The target, a transcriptional regulator of the Rrf2 family from a Bacillota bacterium, had this sequence (possibly a single domain of the protein): MAITKKAEYAVLILMDLVLQLGDEFSTAQEIAERQRIPQTFTPQIIAILTRAGWIEGVRGPGGGVRPVVDLSSLSVLDVIETVDGPVVITRCLTEEAQMTCENRGQCPLCKLWAEAQEAMLKVLREATIGKLAEEKQRLMLAKTGT

The starting binder, a 63-residue miniprotein, had this one: PSRYEEIARAFEEFLEEYGDSGLSDYDLGLAFIGMYNDDLEDLSDEEFEEYMRVAREVLRRRQ

The predicted pose of the binder on its target:
Amino acid sequence: MAITKKAEYAVLILMDLVLQLGDEFSTAQEIAERQRIPQTFTPQIIAILTRAGWIEGVRGPGGGVRPVVDLSSLSVLDVIETVDGPVVITRCLTEEAQMTCENRGQCPLCKLWAEAQEAMLKVLREATIGKLAEEKQRLMLAKTGT
Amino acid sequence: PSRYEEIARAFEEFLEEYGDSGLSDYDLGLAFIGMYNDDLEDLSDEEFEEYMRVAREVLRRRQ
């Protein structure tokens, strides 16, 4: 299963909020514009991230969202699993498939897929929002020479 | 239950979980529609307007 667009956008939203440096609120529109995220997706993702307890929201003029925890320490895996649920690279690794597969115990692909998935999960677990924000700043500085 | 009542109940449940998100009324409606349906872009204009109309009415009552 591929990582969904919702999960990708959730990572970008959190990275954007880390980059704002301060107590300021950002509206759904401001975040979407800065990160070039479709306006139609941004509100639902903000709702998910608020329910996760990572950001807080205030309505009305001057409102929006801001971090309430150290977002820099969140792993990309944490964010993906909050948005999409458990990550699997193939349907064979789902709990349902493991329970119903007639080739269970007789299929060499199950071990292969499990090893590939663990390698992928390790990469995602070690990637943090803070590291992505630092890399974004580095890329922006390289582009402008500043 | 009527289709209106079904949508209204679902939106009230959504607000119980997500209503403190800092979103405008319009954006709360968008968030609800996107989460209640698996793919916002697959909705007809009529379906979208139906959901949004119900969401606005529920929000109006809660003022």

The site was mostly helical. A stretch of the target running from Gln39 to Arg51 offered nonpolar surfaces at Phe41, Pro43, Ile46, Ala47 and Ile48, interspersed with the polar Thr40, Gln44 and Thr50. Beside it lay strand residues Gly57, Val58, Gly64 and Val65, and a loop carrying Arg59. All the structures and binding effects described here were computed, and none was measured.

The binder met this surface with its first two helices and the loop between them. From the first helix, Glu17 formed a salt bridge with target Arg51, and Tyr18 lay against target Ala47 and Arg51. In the loop, Ser21 rested on target Thr50, while Leu23 covered target Pro43 and Ile46 and made a backbone hydrogen bond to target Arg59. The second helix paired Asp25 with that same arginine, gathered Asp27, Leu30 and Ala31 around target Pro43, and set Met35 against target Gln44 and Ile48. Farther along, binder Leu40 touched target Thr40.

Each candidate was made from the best design so far, called the reference, and was judged against it. At first the reference was the starting binder.

The first candidate combined L23K and L30A, and was predicted to be strongly deleterious. Both binder leucines had lain against target Pro43, with Leu23 also reaching target Ile46, and without them the model could not place the binder with confidence. Lysine would bring a charge onto a nonpolar patch near the positive target Arg59, while alanine would leave much of a leucine's space empty. Either could have done the damage, and the pair was discarded.

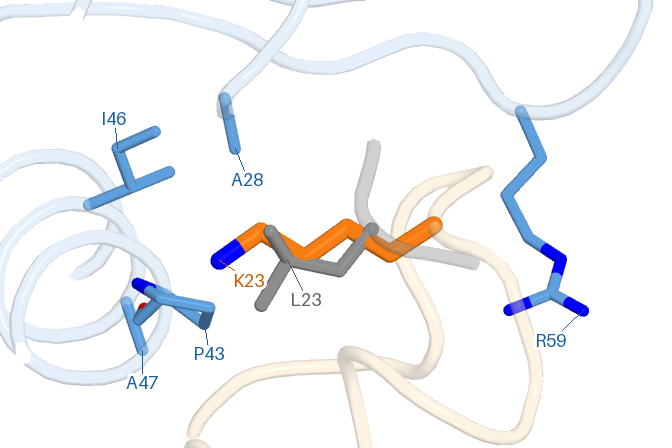
L23K, with the variant laid onto the earlier design's pose, shows the old side chain in gray, the new one in orange and target residues including Pro43, Ile46 and Arg59 in blue. In every panel, a dashed line is a polar contact in that particular model; the text goes by what most predictions agree on, which may be fewer bonds.

D27M, in the binder's second helix, was expected to hurt severely. Asp27 had sat against target Pro43, and the methionine version had no reliable bound arrangement. A greasier side chain might seem a natural partner for proline, but methionine is also longer and lacks aspartate's ability to stabilize the first turn of a helix. Loss of fit or of local structure was a possible cause, though the contacts did not establish either.

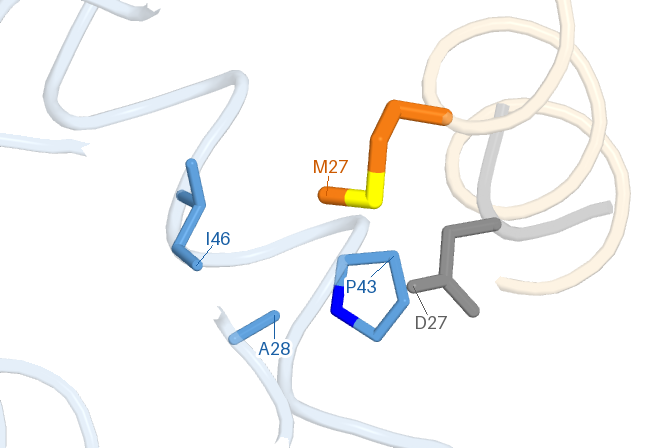
D27M is shown with target Ala28, Pro43 and Ile46.

With S24W in the binder's loop, the design was less likely to bind, by the model. Ser24 had only grazed target Arg59, whereas tryptophan lay against both Arg59 and Gly60, and binder Ser21 picked up a contact with target Ala47. However, the salt bridge from binder Asp25 to target Arg59 disappeared. The large ring may have disturbed the arginine's position, so that the added surface cost a more useful charge pair. Serine stayed in the reference.

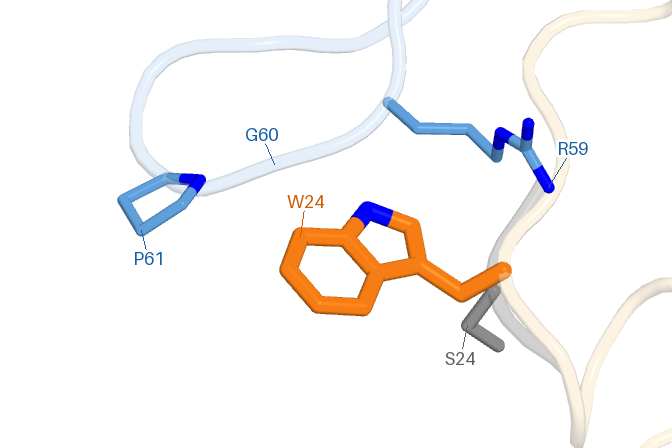
S24W appears beside target Arg59, Gly60 and Pro61.

Pairing G22W with M35Y was predicted to be highly deleterious. Binder Gly22 had skimmed target Gly57, Val58 and Arg59, and binder Met35 had lain across target Gln44 and Ile48. With aromatic rings at both positions, no convincing complex emerged. A glycine so near the target's strand may have had no room to grow, and tyrosine is less adaptable in shape than methionine, but this candidate could not separate the two effects.

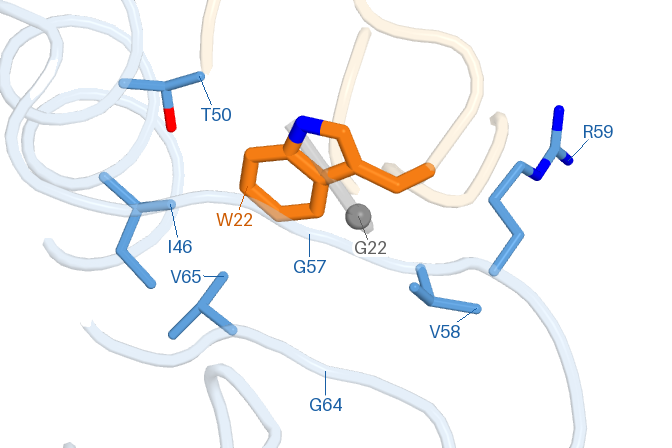
G22W is drawn among target residues including Thr50, Gly57, Val58 and Arg59.

The loop replacement D20Y was predicted to be beneficial. Binder Asp20 had made only glancing contact with target Thr50 and Gly57. Tyrosine instead settled against target Arg59, and binder Tyr18 extended its contacts to target Ile48. An aromatic face suits arginine because it can lie along the side chain and interact with its flat, positively charged end. Unlike the tryptophan at position 24, this ring engaged the arginine without costing the Asp25 salt bridge. The candidate became the reference.

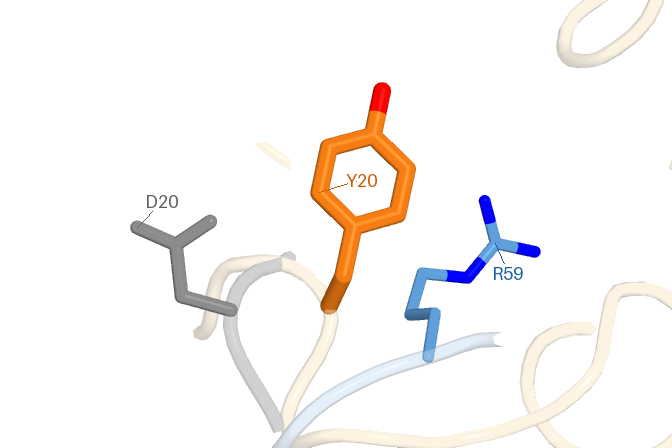
D20Y is shown with target Arg59.

G22S, made on this new reference, left the design far less likely to bind, by the model. Binder Gly22 had been lightly touching target Gly57, Val58, Arg59 and Gly64, and even a serine there left the binder without a dependable placement. Glycine permits close approach and backbone angles that other residues find costly, and the loop probably needed one or both. Light contact, in other words, did not mean that a position was free to change.

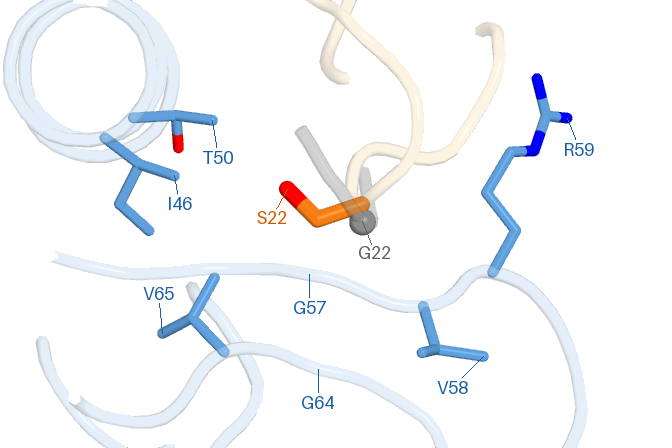
G22S sits among target residues including Gly57, Val58, Arg59 and Gly64.

The next candidate carried L23Y and L30F, which together were expected to hurt badly. In place of the binder's leucines on target Pro43 and Ile46, it offered two rigid rings, and the model found no trustworthy way to seat them. Both replacements kept substantial nonpolar surface, which suggested that shape mattered here as well as hydrophobicity. Their individual contributions remained unknown, and both leucines were retained.

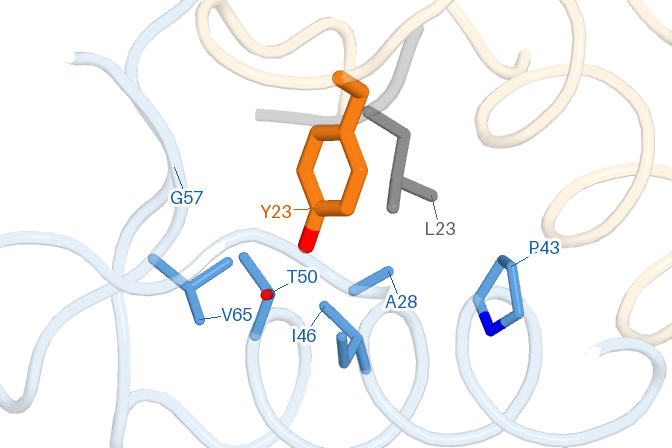
L23Y is pictured with target residues including Pro43, Ile46 and Thr50.

The model expected S21A to help. Binder position 21 rested against target Thr50 both before and after the replacement, so the contacts alone did not explain the gain. Alanine is essentially serine without its hydroxyl, and one possibility is that it met the threonine's methyl group without burying a polar group that lacked a good partner. Ala21 joined Tyr20 in the reference.

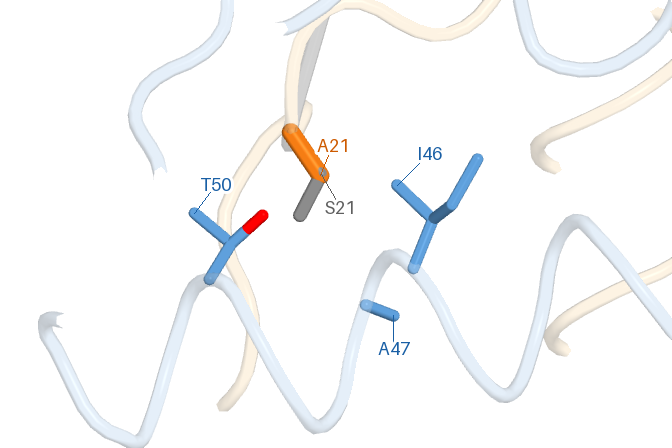
S21A is shown near target Ile46, Ala47 and Thr50.

For L23H, the prediction was strongly deleterious. Binder Leu23 had supplied both the nonpolar contact with target Pro43 and Ile46 and the backbone hydrogen bond to target Arg59, and with histidine the binding arrangement became uncertain. This time position 23 changed alone, so the loss could be assigned to it. A flat, polar ring was presumably a poor substitute for leucine's branched hydrocarbon, as the charged lysine and bulky tyrosine may also have been.

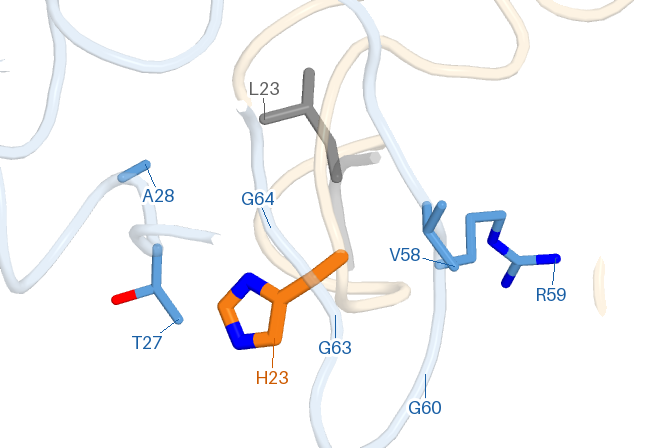
L23H appears with target residues including Thr27, Ala28, Arg59 and Gly60.

G22S was then combined with L28V, giving a candidate much less likely to bind, by the model. Binder Gly22 had bordered the target's strand residues, while binder Leu28, in the second helix, had only brushed target Arg59. The model could not settle on a complex for the new pair. Since G22S alone had already had a similar effect, the result said little about valine beyond its failure to compensate.

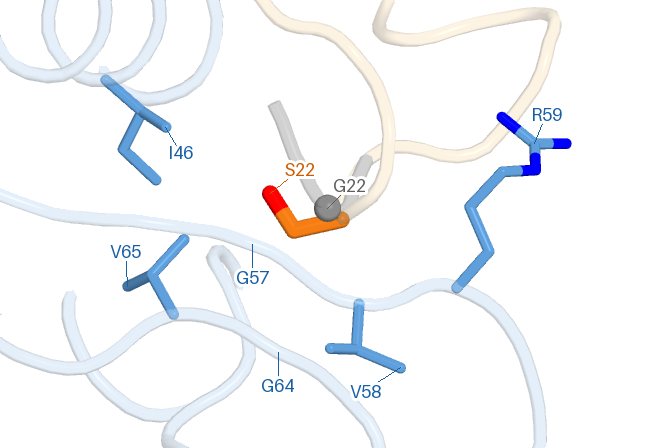
G22S is drawn with target residues including Gly57, Val58, Arg59 and Val65.

Together, S24N and M35I were predicted to be beneficial. Binder Asn24 grazed target Arg59 just as serine had, and binder Ile35 covered target Gln44 and Ile48 just as methionine had. Asparagine is compact and polar, and so may have avoided the disturbance seen with tryptophan. Isoleucine is less flexible than methionine and may have offered a firmer nonpolar surface. With the contacts unchanged and neither replacement tested alone, the gain could be credited only to the pair, and both entered the reference.

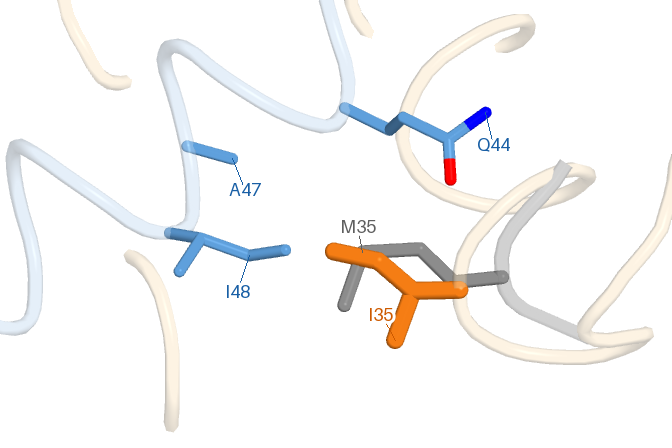
M35I is shown against target Gln44, Ala47 and Ile48.

V54A, in the binder's third helix, was predicted to be neutral. Neither valine nor alanine made any lasting contact with the target. Changes away from an interface can still act through the fold, but this one gave no sign of doing so, and the reference kept its valine.

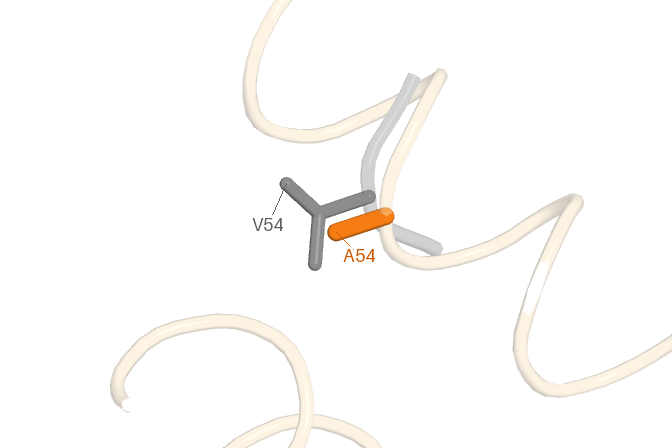
V54A is shown with no target residue close enough to be drawn.

L40I was expected to make little difference. In the reference, binder Leu40 lay in a loop against target Thr40 and Phe41. Isoleucine kept the contact with phenylalanine and gave up the one with threonine. This edge of the interface apparently accepted either branched nonpolar shape, and leucine was left in place.

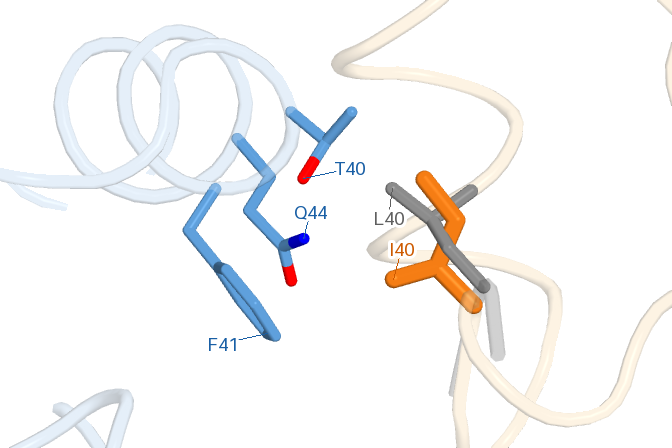
L40I appears with target Thr40, Phe41 and Gln44.

Y20R was expected to hurt. The binder's tyrosine had lain against target Arg59, and its replacement put a positive charge close to that positive side chain. Binder Leu23 also lost its backbone hydrogen bond to target Arg59. A new backbone hydrogen bond, from binder Gly34 to target Lys6, did not make up the difference. Repulsion together with loss of the aromatic contact was the likely explanation, so Tyr20 stayed.

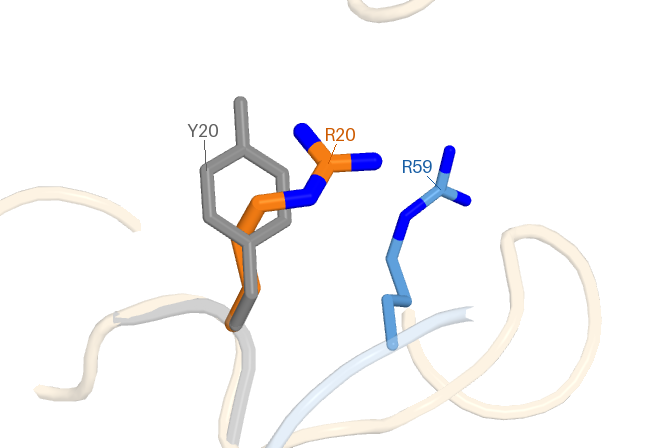
Y20R is pictured beside target Arg59.

Combining L40I with D45E had a neutral predicted effect. Binder Ile40 again touched target Phe41 without reaching target Thr40. Binder position 45, in the third helix, stayed clear of the target as either aspartate or glutamate, and the replacement preserved its charge. Neither change was carried forward.

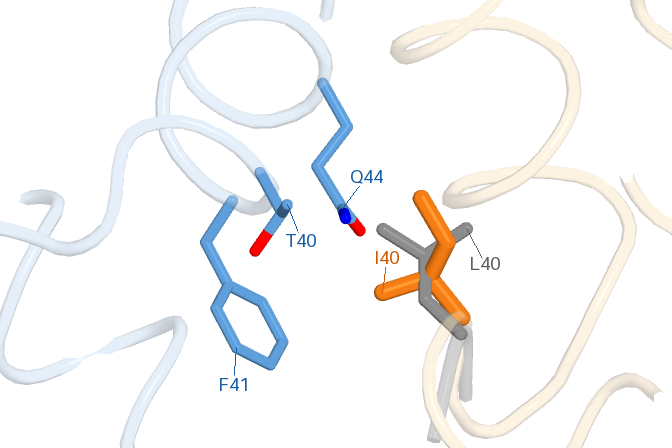
L40I, from the candidate that also carried D45E, is drawn with target Thr40, Phe41 and Gln44.

A31L made the design far less likely to bind, by the model. Binder Ala31 had fitted against target Pro43 and Gln44, and with leucine there the model gave no credible docked structure. The alanine's methyl group probably filled the available space already, so a larger side chain would have held the second helix away from the target. Alanine was retained.

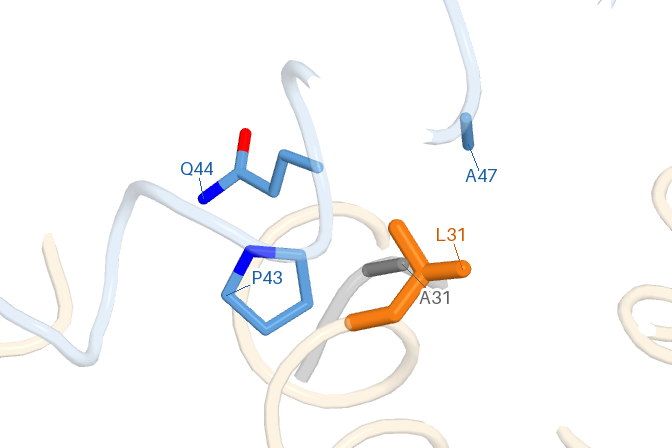
A31L is shown with target Pro43, Gln44 and Ala47.

L23H was tried again, now on the reference containing Asn24 and Ile35, and was predicted to be severely deleterious. This time the model did place the binder, but differently. His23 lay against target Thr27 and formed a backbone-to-backbone hydrogen bond with target Gly60, abandoning leucine's contacts with target Pro43, Ile46 and Arg59. Elsewhere, binder Ala21 lost target Thr50, binder Ala31 lost target Gln44, and binder Ile35 lost target Ile48. Such widespread losses suggested that Leu23 helped to position the whole binding face.

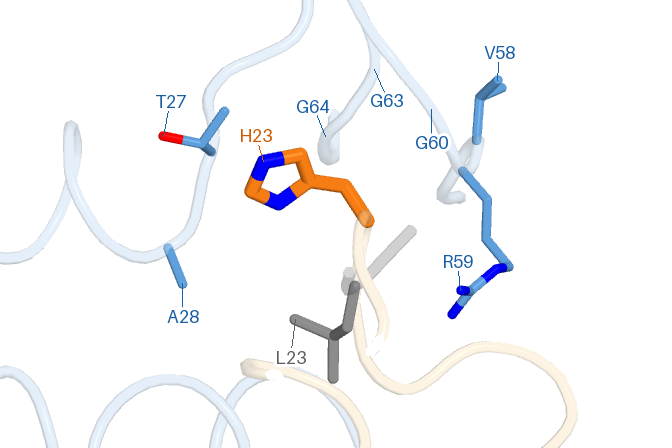
L23H is drawn among target residues including Thr27, Ala28, Arg59 and Gly60.

The best design overall carried D20Y, S21A, S24N and M35I. Its interface was modelled with confidence, and it was predicted to be much more likely to bind than the starting binder. Its sequence was: PSRYEEIARAFEEFLEEYGYAGLNDYDLGLAFIGIYNDDLEDLSDEEFEEYMRVAREVLRRRQ

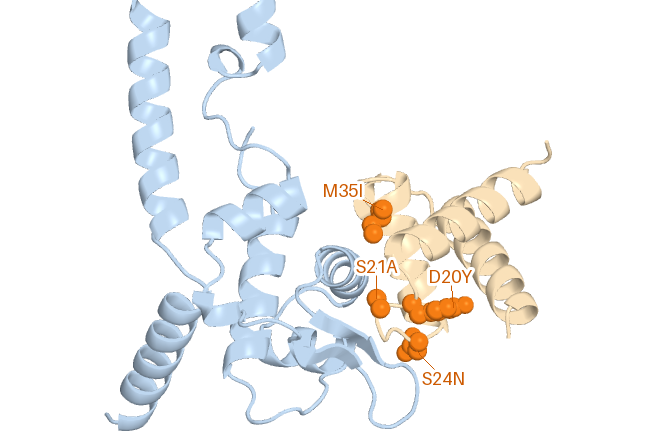
The whole final complex shows the target in pale blue and the binder in pale orange, with the side chains that differ from the start as orange spheres.

For this target, the predictions favored a closely fitted nonpolar center around target Pro43 and Ile46. On the binder, that meant leucine at 23, a small alanine at 31 and aspartate in preference to methionine at 27, with glycine at 22 beside the target's strand. Leu30 belonged to the same cluster, although it was never changed alone. Around this center, the model preferred alanine at 21 against target Thr50 and accepted leucine or isoleucine at 40 against target Phe41. It also favored isoleucine at 35, facing target Gln44 and Ile48, when paired with asparagine at 24.

The target's arginines were met by acidic and aromatic binder residues: Glu17 and Tyr18 at Arg51, and Asp25 and Tyr20 at Arg59. Of these, only position 20 was varied, and tyrosine was preferred there to both aspartate and arginine. The predictions argued against a positive charge next to target Arg59, a bulky ring at binder position 24 that costs the neighboring salt bridge, any enlargement of binder Gly22 or Ala31, and polar or aromatic substitutes for binder Leu23.